# Editing a minibinder against a TetR family regulator

One target arginine stood out in the starting model, held in salt bridges by neighbouring acidic side chains on the binder's first helix. It belonged to a TetR family transcriptional regulator from Paracoccaceae. The 64-residue minibinder laid its second helix across the site, with its first and third helices adding flanking contacts. Every verdict on binding came from a prediction, and the structures too were computed rather than measured.

Target sequence: MTERTSSNPPPNRQEQRSEDTRRRVCDAAVSCLDDMGYSETSIQRVQERAEVSRGALMHQFATKEDLMADTLSRLLAPTRTGKSQNAARRNTVARGVSMENDLLSLWSKVVDRPEGRAMVEILVTARTDKKLRDKVEPVLKKYNDDINQDILRVYQSTNGTDEDVVELWAICRVFLRSLHLQERFTSDPEAAQKMISRFAKLVAPHMRRRQPEPDQ

Starting binder: DDDDEEDAEFEEELEELVERLENGDYSSISNIDVYRMMQFTFRFVVSAELSDRFDDAAERWLNR

Computed backbone of the complex, before any changes:
């Protein structure tokens, strides 16, 4: 006799449809945030842009803050925690041979994107909106823990310690995100890239991508 | 080693996404899925070949 015969769970297909709905809603939230900022982004505007029913959206997210925290969590790309604490060193370095190339690439592929601008909208609002802040704080803590371990897989200090690399990369992320604050106050379309190239020269003496060990 | 296994799992996941992007199988892919992988190429070790394929495929996806 089995104590639990409710073993016919809903198909994974229903969970996939729910997750697909969440992805569409989060994509729409990003688009709304980039277009009109946090305060003008309402649940209704997100629902309309996602082309989902109000009921489906409200089933997934009870409040605007819940939606924004979930959106931020997806934008920060959490990794599976607890799997590995040691940086992997591989003889293969995927790309980029200079800090300048890496920072310019990070800017163009990650930061200077609707997703990157939407992330900044959420973070800035969380400074003064306690309801939002309470929802995003655990997301940010997990991200900081994840990223601090992840970057050590790829980077090492030139003359210092792993802690120096972690701190310096935190500075790099803050610097890159802050560039969005200046876009509307410069007529130079390459102002961000010029600042990044100059900043990279300050950073490059202190860290580099990990390299394979040479043969004896 | 857990680090080697995790990098291998990520590279496999990335290759699967890249193949779907290259084949034009867009119906099951969201912008956040691609954005997540863009970030991971700075956080995990991946081969230069796969990284270059992803850059090309992702750019076409995002500009579609």
């Amino acid at each position: 006799m089995t104590e639990r015969t409710s073993s016919n769970p809903p198909p994974n297909r229903q969970e996939q449809r729910s997750e697909d709905t969440r992805r569409r809603v989060c994509d729409a939230a990003v688009s709304c945030l980039d277009d009109m900022g946090y305060s003008e982004t309402s649940i209704q505007r997100v629902q309309e842009r996602a082309e989902v029913s109000r009921g489906a959206l409200m089933h997934q997210f009870a409040t605007k803050e819940d939606l924004m925290a979930d959106t931020l969590s997806r934008l920060l790309a959490p990794t599976r925690t607890g799997k590995s604490q040691n940086a992997a060193r591989r003889n293969t370095v995927a790309r980029g041979v200079s800090m300048e190339n890496d920072l310019l690439s990070l800017w163009s592929k990650v930061v200077d994107r609707p997703e990157g601008r939407a992330m900044v909208e959420i973070l800035v609002t969380a400074r003064t909106d306690k309801k939002l802040r309470d929802k995003v704080e655990p997301v940010l803590k997990k991200y900081n823990d994840d990223i601090n371990q992840d970057i050590l897989r790829v980077y090492q200090s030139t003359n210092g310690t792993d802690e120096d690399v972690v701190e310096l990369w935190a500075i790099c992320r803050v610097f890159l995100r802050s560039l969005h604050l200046q876009e509307r106050f410069t007529s130079d379309p390459e102002a961000a890239q010029k600042m990044i190239s100059r900043f990279a020269k300050l950073v490059a003496p202190h860290m580099r991508r990990r390299q394979p060990e040479p043969d004896q | 080693d857990d680090d080697d296994e995790e990098d291998a799992e990520f590279e496999e996941e990335l290759e699967e996404l890249v193949e779907r992007l290259e084949n034009g199988d867009y119906s099951s892919i969201s912008n956040i899925d691609v954005y997540r992988m863009m970030q991971f190429t700075f956080r995990f070790v991946v081969s230069a070949e796969l990284s270059d394929r992803f850059d090309d495929a992702a750019e076409r996806w995002l500009n579609r």

Each candidate was made from, and compared with, the template, meaning the best design up to that point. Target residues are labelled as such, and all others are the binder's.

## Helix 2 and its polar surroundings

Candidate 1 combined E6A, N31D and S47A and was predicted to bind worse. In the template, E6 on helix 1 formed a salt bridge with target R153, the backbone of N31 on helix 2 hydrogen-bonded to target D27, and loop residue S47 grazed target T92. The candidate could not be placed reliably, so no new contacts showed which edit was responsible.

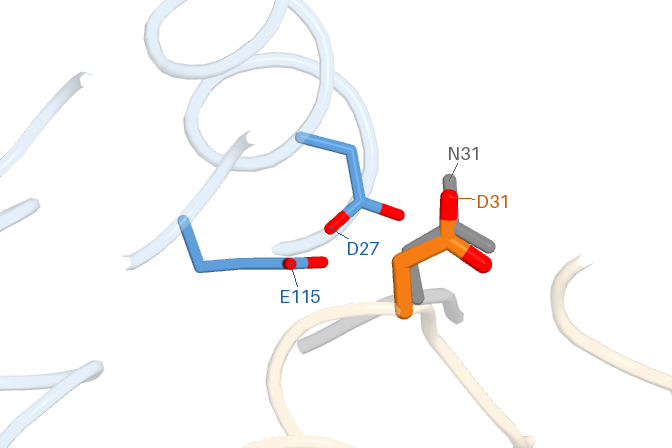
N31D is shown near target D27 and E115, with the old side chain gray, the new one orange and target residues blue. Only one of the repeated predictions is pictured each time, with dashes for its possible hydrogen bonds; only those that persist from model to model count as bonds in the text.

Candidate 2, R36M, left computed binding about the same and was not kept. R36 on helix 2 had rested against target A77, and methionine held that contact while also reaching target R74. Nearby, Q39 gained target A77 and F40 gained target R80, but F40 and F44 lost target T79. These exchanges may have cancelled out.

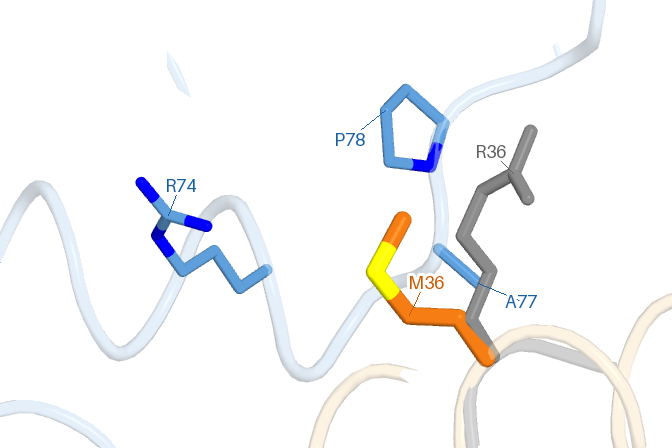
R36M is shown beside target R74, A77 and P78.

With F42Y and D52Q, candidate 3 was less likely to bind, by the model. F42 on helix 2 had sat against target S105 and L106, while D52 on helix 3 paired with target R95. No dependable arrangement emerged for the candidate. Burying a tyrosine hydroxyl or neutralizing the aspartate could each have been costly, but neither edit was tried alone.

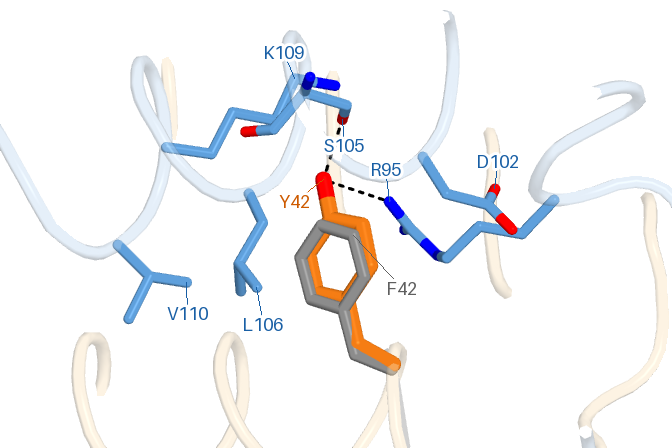
F42Y is shown among target residues including S105, L106, K109 and V110.

Candidate 4 carried D7H, S30G and D33L, and predicted affinity decreased sharply. D7 had formed a salt bridge with target R153, while target R23 had been held by packing from loop residue S30 and a salt bridge from D33 on helix 2. The new pose was uncertain. Removing both side chains that met target R23 was one plausible cause. The starting design remained the template.

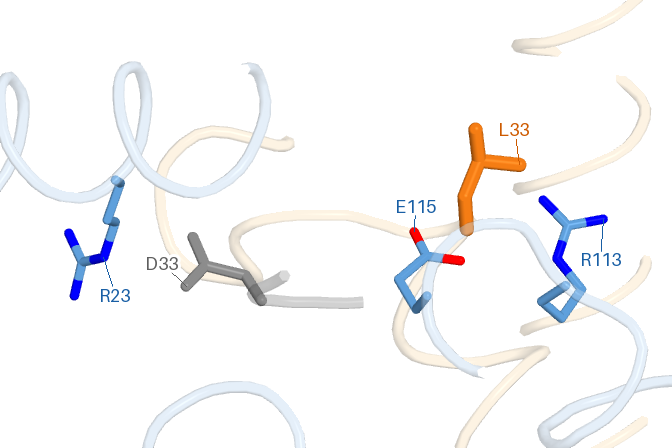
D33L, laid onto the earlier design's pose, is shown with target R23, R113 and E115.

## The flanking helices and the front of helix 2

Candidate 5 brought together D7A, N31D and L62R, and computed binding went up. A7 gave up the salt bridge to target R153 and touched target R89 instead. D31 kept the backbone hydrogen bond to target D27, although its charge now lay near the acidic target D27 and E115. R62 on helix 3 leaned on target R113 as leucine had, despite their like charges.

Elsewhere, E13 gained a hydrogen bond to the backbone of target R80 and E6 met target Q85, while S51 and D55 let go of target R95 and Y35 of target R113. These mixed contacts did not readily explain the gain. All three edits entered the template.

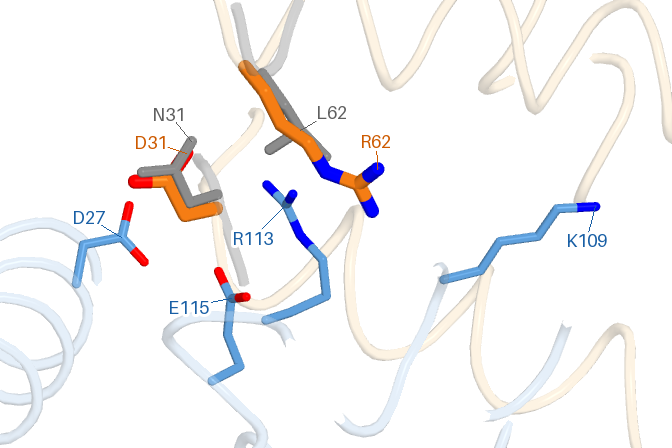
N31D and L62R are shown with target D27, K109, R113 and E115.

In candidate 6, R62D was predicted to impair binding severely. Replacing an arginine beside target R113 with an acid might have seemed favorable, yet the model no longer settled on a pose. Leucine and arginine had both packed against target R113, which suggested that reach and nonpolar surface mattered more here than charge pairing. Aspartate offers little of either. R62 stayed.

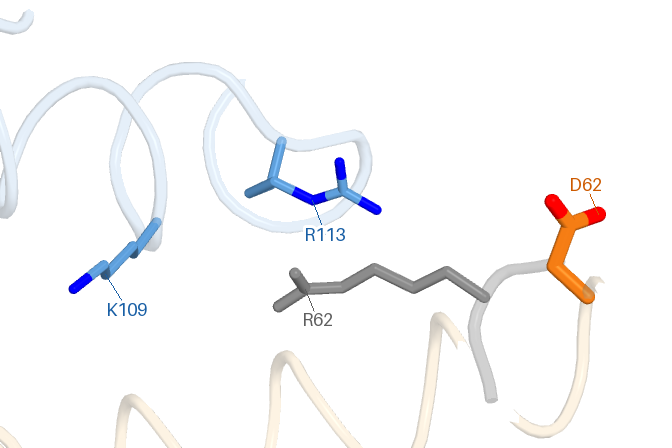
R62D, laid onto the earlier design's pose, is shown with target K109 and R113.

Candidate 7, Y35K, was predicted to bind far worse and was dropped. The tyrosine on helix 2 had lain against target L75, V110, E115 and M119, and the lysine variant had no trustworthy placement. That patch is mostly nonpolar, so the cost of stripping water from a charged amine probably outweighed any attraction to target E115.

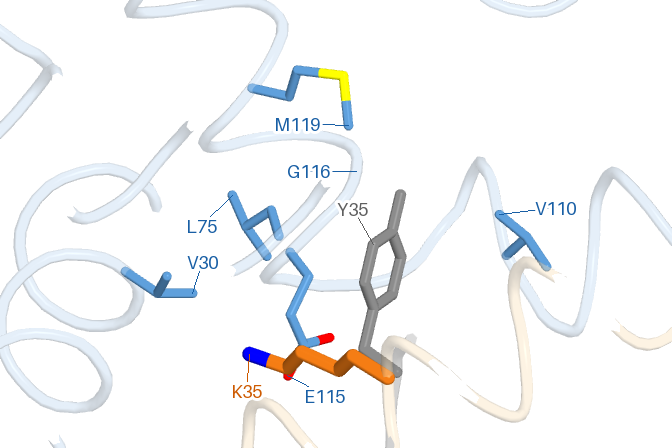
Y35K, laid onto the earlier design's pose, is shown with target residues including L75, V110, E115 and M119.

## The loops and the rim

Predicted affinity increased with D3V in candidate 8. In the N-terminal loop, D3 had made a backbone hydrogen bond to target R89, whereas valine settled against target A87. D4 gained a salt bridge with target R153, while E6 left target Q85 and came near the like-charged target D150. The small nonpolar contact and the neighbouring ion pair may both have helped. D3V was carried forward.

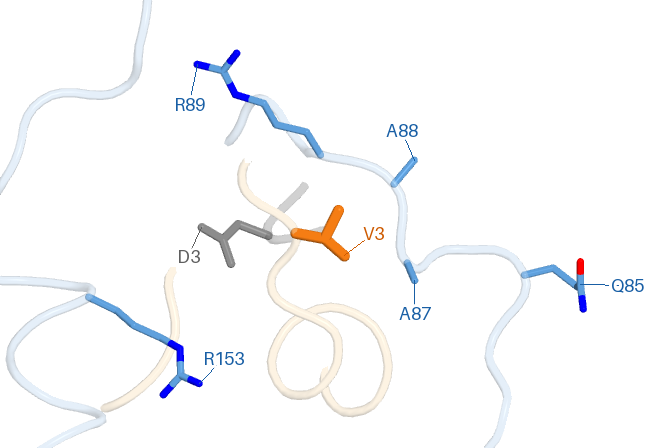
D3V is shown with target Q85, A87, A88, R89 and R153.

Candidate 9 paired E12A with S30G and was much less likely to bind, by the model. E12 on helix 1 had no lasting target contact, and S30 had rested on target R23. The candidate could not be positioned with confidence and was discarded. S30G had now appeared in two large setbacks, perhaps because glycine loosened the loop before helix 2, though it was never tested alone.

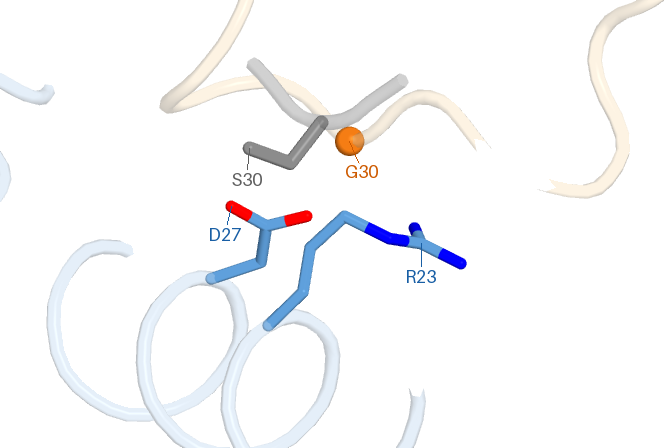
S30G is shown beside target R23 and D27.

Computed binding went down steeply for candidate 10, A48P. The alanine on helix 3 had only brushed target V93, and proline made no steady contact. Farther away, D4 lost its salt bridge with target R153 and Y35 its hydrogen bond to the backbone of target V110, although F40 gained target A77 and R62 bonded to the backbone of target K109. Proline restricts the backbone and may have shifted how the binder sat. It was not retained.

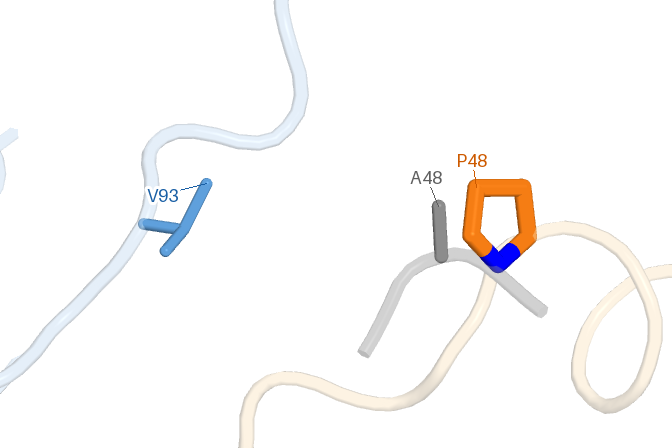
A48P is shown next to target V93.

Candidate 11 contained E9D, D31W and D55S, which together were predicted to impair binding greatly. On helix 1, D9 met target T81 where E9 had skimmed target R80 and G82. W31 kept the backbone hydrogen bond and packing with target D27. On helix 3, S55 reduced a salt bridge with target K109 to a hydrogen bond.

E59 gained a salt bridge with target R113, but D4 lost its own with target R153, and R36 lost its bond to the backbone of target A77. The weakened polar contacts may have contributed, though no edit could be singled out. The template stood.

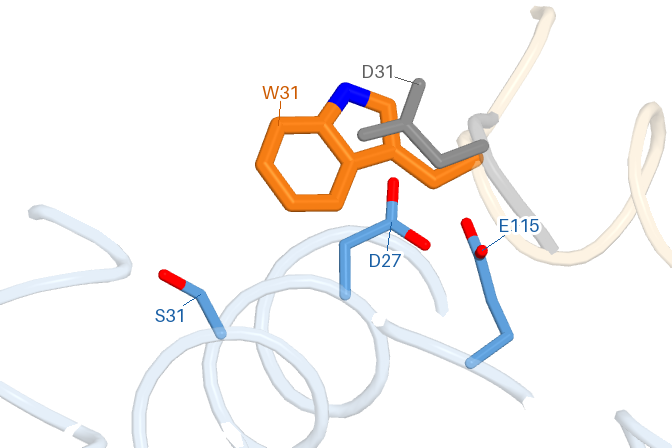
D31W is shown with target D27, S31 and E115.

Candidate 12, V45P, was predicted to bind better and became the template. In the loop between helices 2 and 3, valine had touched target T92, while proline lay against target N91 and R153. F44 also gained target D150, and F40 gained target A77. Unlike the proline in helix 3, this one may have stiffened a turn in a shape that suited the target.

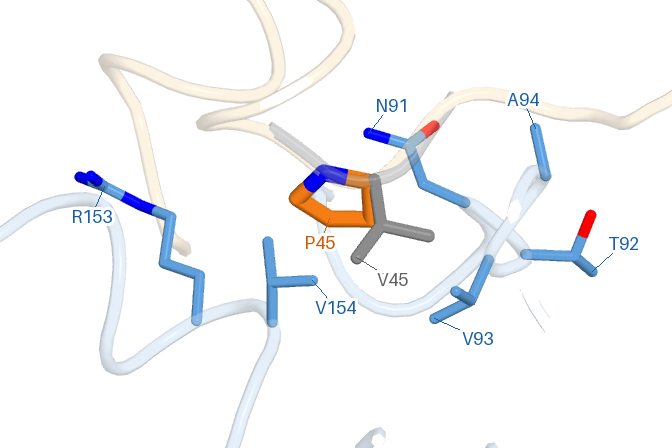
V45P is shown among target residues including N91, T92, V93 and R153.

## Along the helical faces

R36K, in candidate 13, made no appreciable difference to predicted affinity. Lysine stayed against target A77 but lacked arginine's hydrogen bonds to the backbone of target A77 and P78, and F44 lost target T79. Together with the methionine result, this suggested that a long side chain covering target A77 was enough. R36 remained.

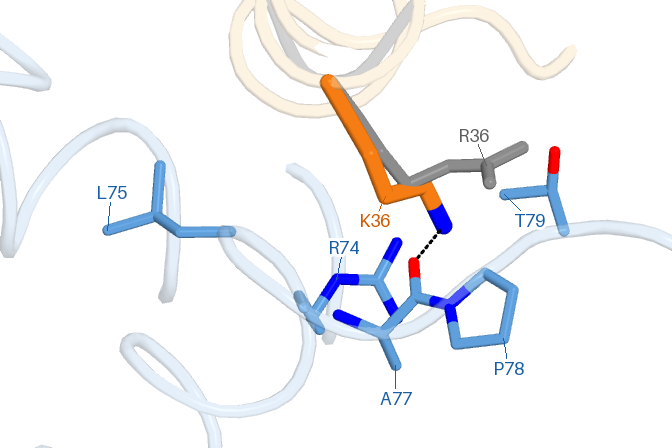
R36K is shown with target R74, L75, A77, P78 and T79.

Candidate 14 joined E6A with Y35A and was more likely to bind, by the model. A6 lost the salt bridge with target R153 but also escaped the like charge of target D150. A35 kept only target E115, shedding tyrosine's contacts with target L75, V110, R113 and M119. Meanwhile R36 reached target L75, M38 reached target V110, and V46 formed a backbone-to-backbone hydrogen bond with target V93.

A smaller residue at 35 may have let helix 2 settle differently, or relief of repulsion at 6 may have mattered, though E6A had also been part of the poorer candidate 1. The ring was evidently dispensable here, which pointed to charge as the earlier trouble with lysine. Both edits were kept.

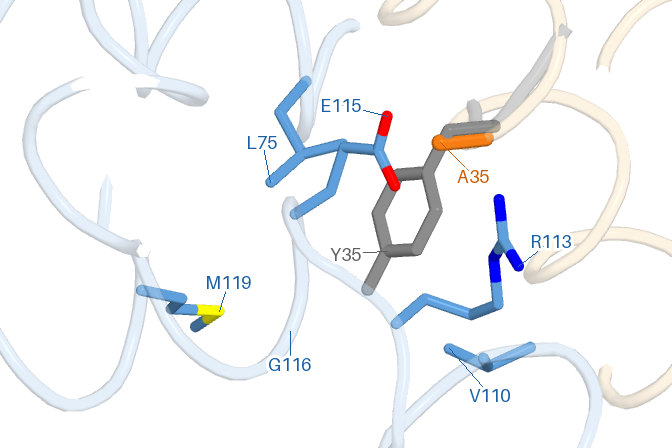
Y35A is shown with target residues including L75, V110, R113, E115 and M119.

Candidate 15, D56E, was predicted to bind about as well as the template. Neither acid at this helix 3 position made a persistent target contact, so a slightly longer side chain with the same charge presumably had little to alter. The edit was left out.

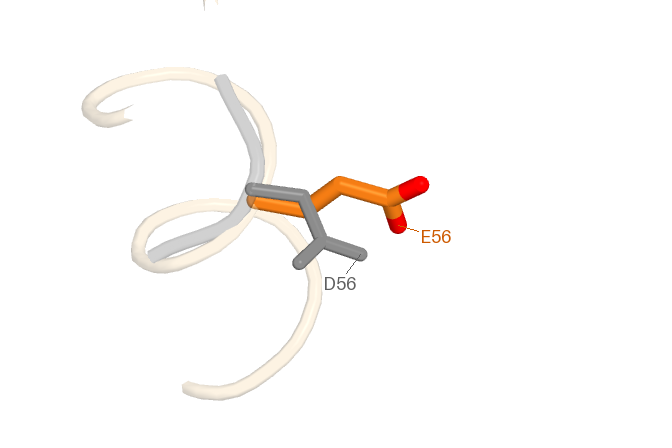
D56E is shown with no target residue close enough to be drawn.

F40L and W61F, in candidate 16, were predicted to improve binding. F40 on helix 2 had pressed on target P78 and T79, whereas leucine only grazed these and target A77. Neither residue at 61, on helix 3, steadily engaged the target. E13 gained a hydrogen bond to target T79, while F44 lost that residue and the hydrogen bonds from Q39 to target L75 and V46 to target V93 disappeared. Leucine may have made room for helix 1, but the contacts gave no clear explanation. Both edits joined the template.

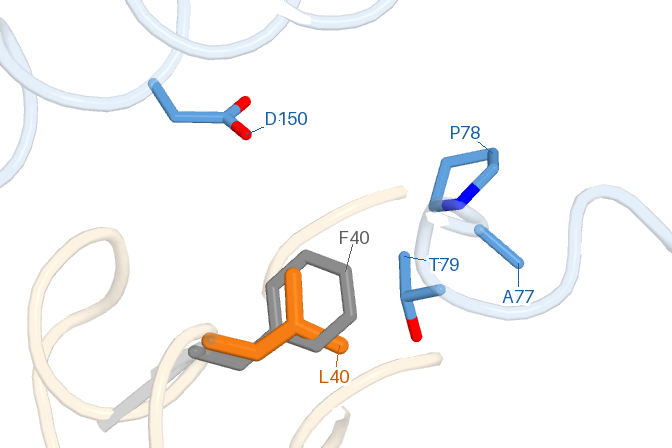
F40L is shown with target A77, P78, T79 and D150.

Computed binding held roughly level for candidate 17, F10H. On helix 1, histidine preserved the backbone hydrogen bond to target T79 but not phenylalanine's packing there, and P45 moved from target R153 to target V154. The ring's contact therefore seemed to contribute little. The template kept F10.

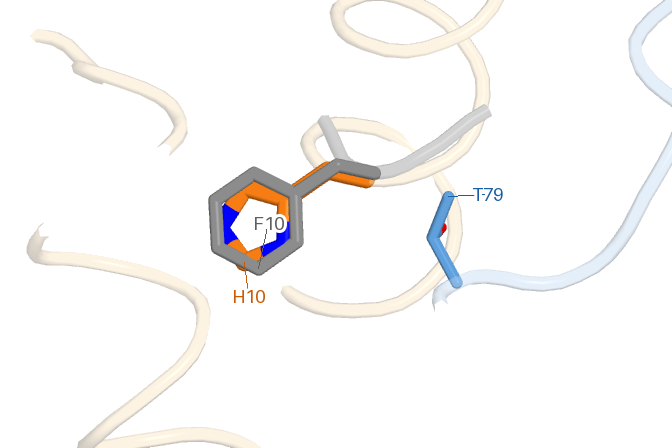
F10H is shown beside target T79.

Candidate 18 carried I29V and A35R, and predicted affinity decreased by a wide margin. Loop residue 29 lost its faint contact with target R23, while R35 lay against target V110 as well as E115. R62 gained a bond to the backbone of target K109, but the backbone hydrogen bonds from S28 to target R23 and from D31 to target D27 were lost. A long cation at 35 may have displaced the start of helix 2, in keeping with the lysine result, although I29V could have contributed. Neither edit was adopted.

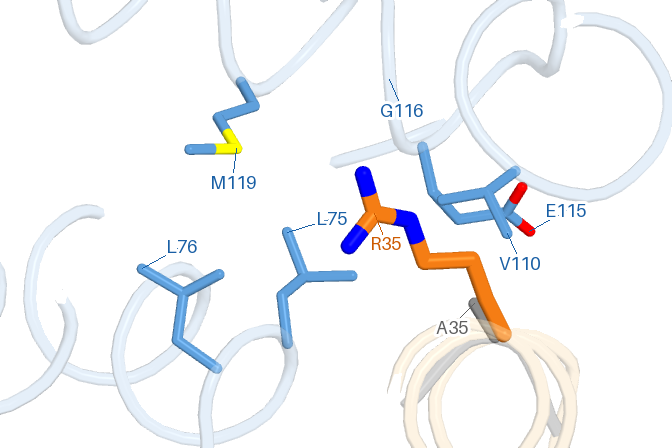
A35R is shown with target residues including L75, V110, E115 and M119.

## The interface as a whole

Candidate 16 was the best design overall, with a confidently modelled interface and far better predicted binding than the start. It carried D3V, E6A, D7A, N31D, Y35A, F40L, V45P, W61F and L62R.

Final binder: DDVDEAAAEFEEELEELVERLENGDYSSISDIDVARMMQLTFRFPVSAELSDRFDDAAERFRNR

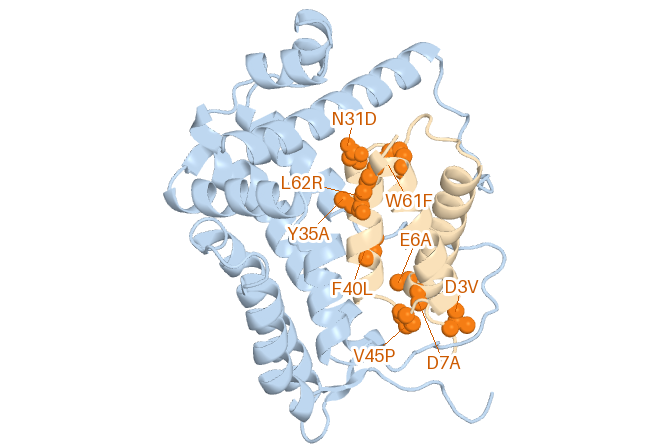
The whole final complex is shown with the target pale blue, the binder pale orange and side chains that differ from the start as orange spheres.

The predictions favored a binder centred on helix 2. Nonpolar I32 lay against target C26, V30, R74 and L75, M38 and F42 covered target K109 and V110, and R43 formed a salt bridge with target D150. Of these, only F42 was edited, and never alone, so the case for them rested mainly on modelled contacts. Position 36 accepted long side chains, charged or neutral. Alanine at 35 and leucine at 40 were favored, each alongside another edit.

Around this core, the preferred design set acids against the target's basic residues: D4 with target R153, E12 and E16 with target R80, and D55 with target K109. The backbones of S28 and D31 held target R23 and D27. The clearest individual predicted gains came from valine at 3 and proline at loop position 45, while position 62 appeared to need a side chain able to pack against target R113.

The predictions argued against lysine at 35, aspartate at 62 and proline at 48, and less certainly against arginine at 35 and glycine at 30. At positions 35 and 62, they gave no support to choosing a charge simply because the opposite one lay nearby on the target.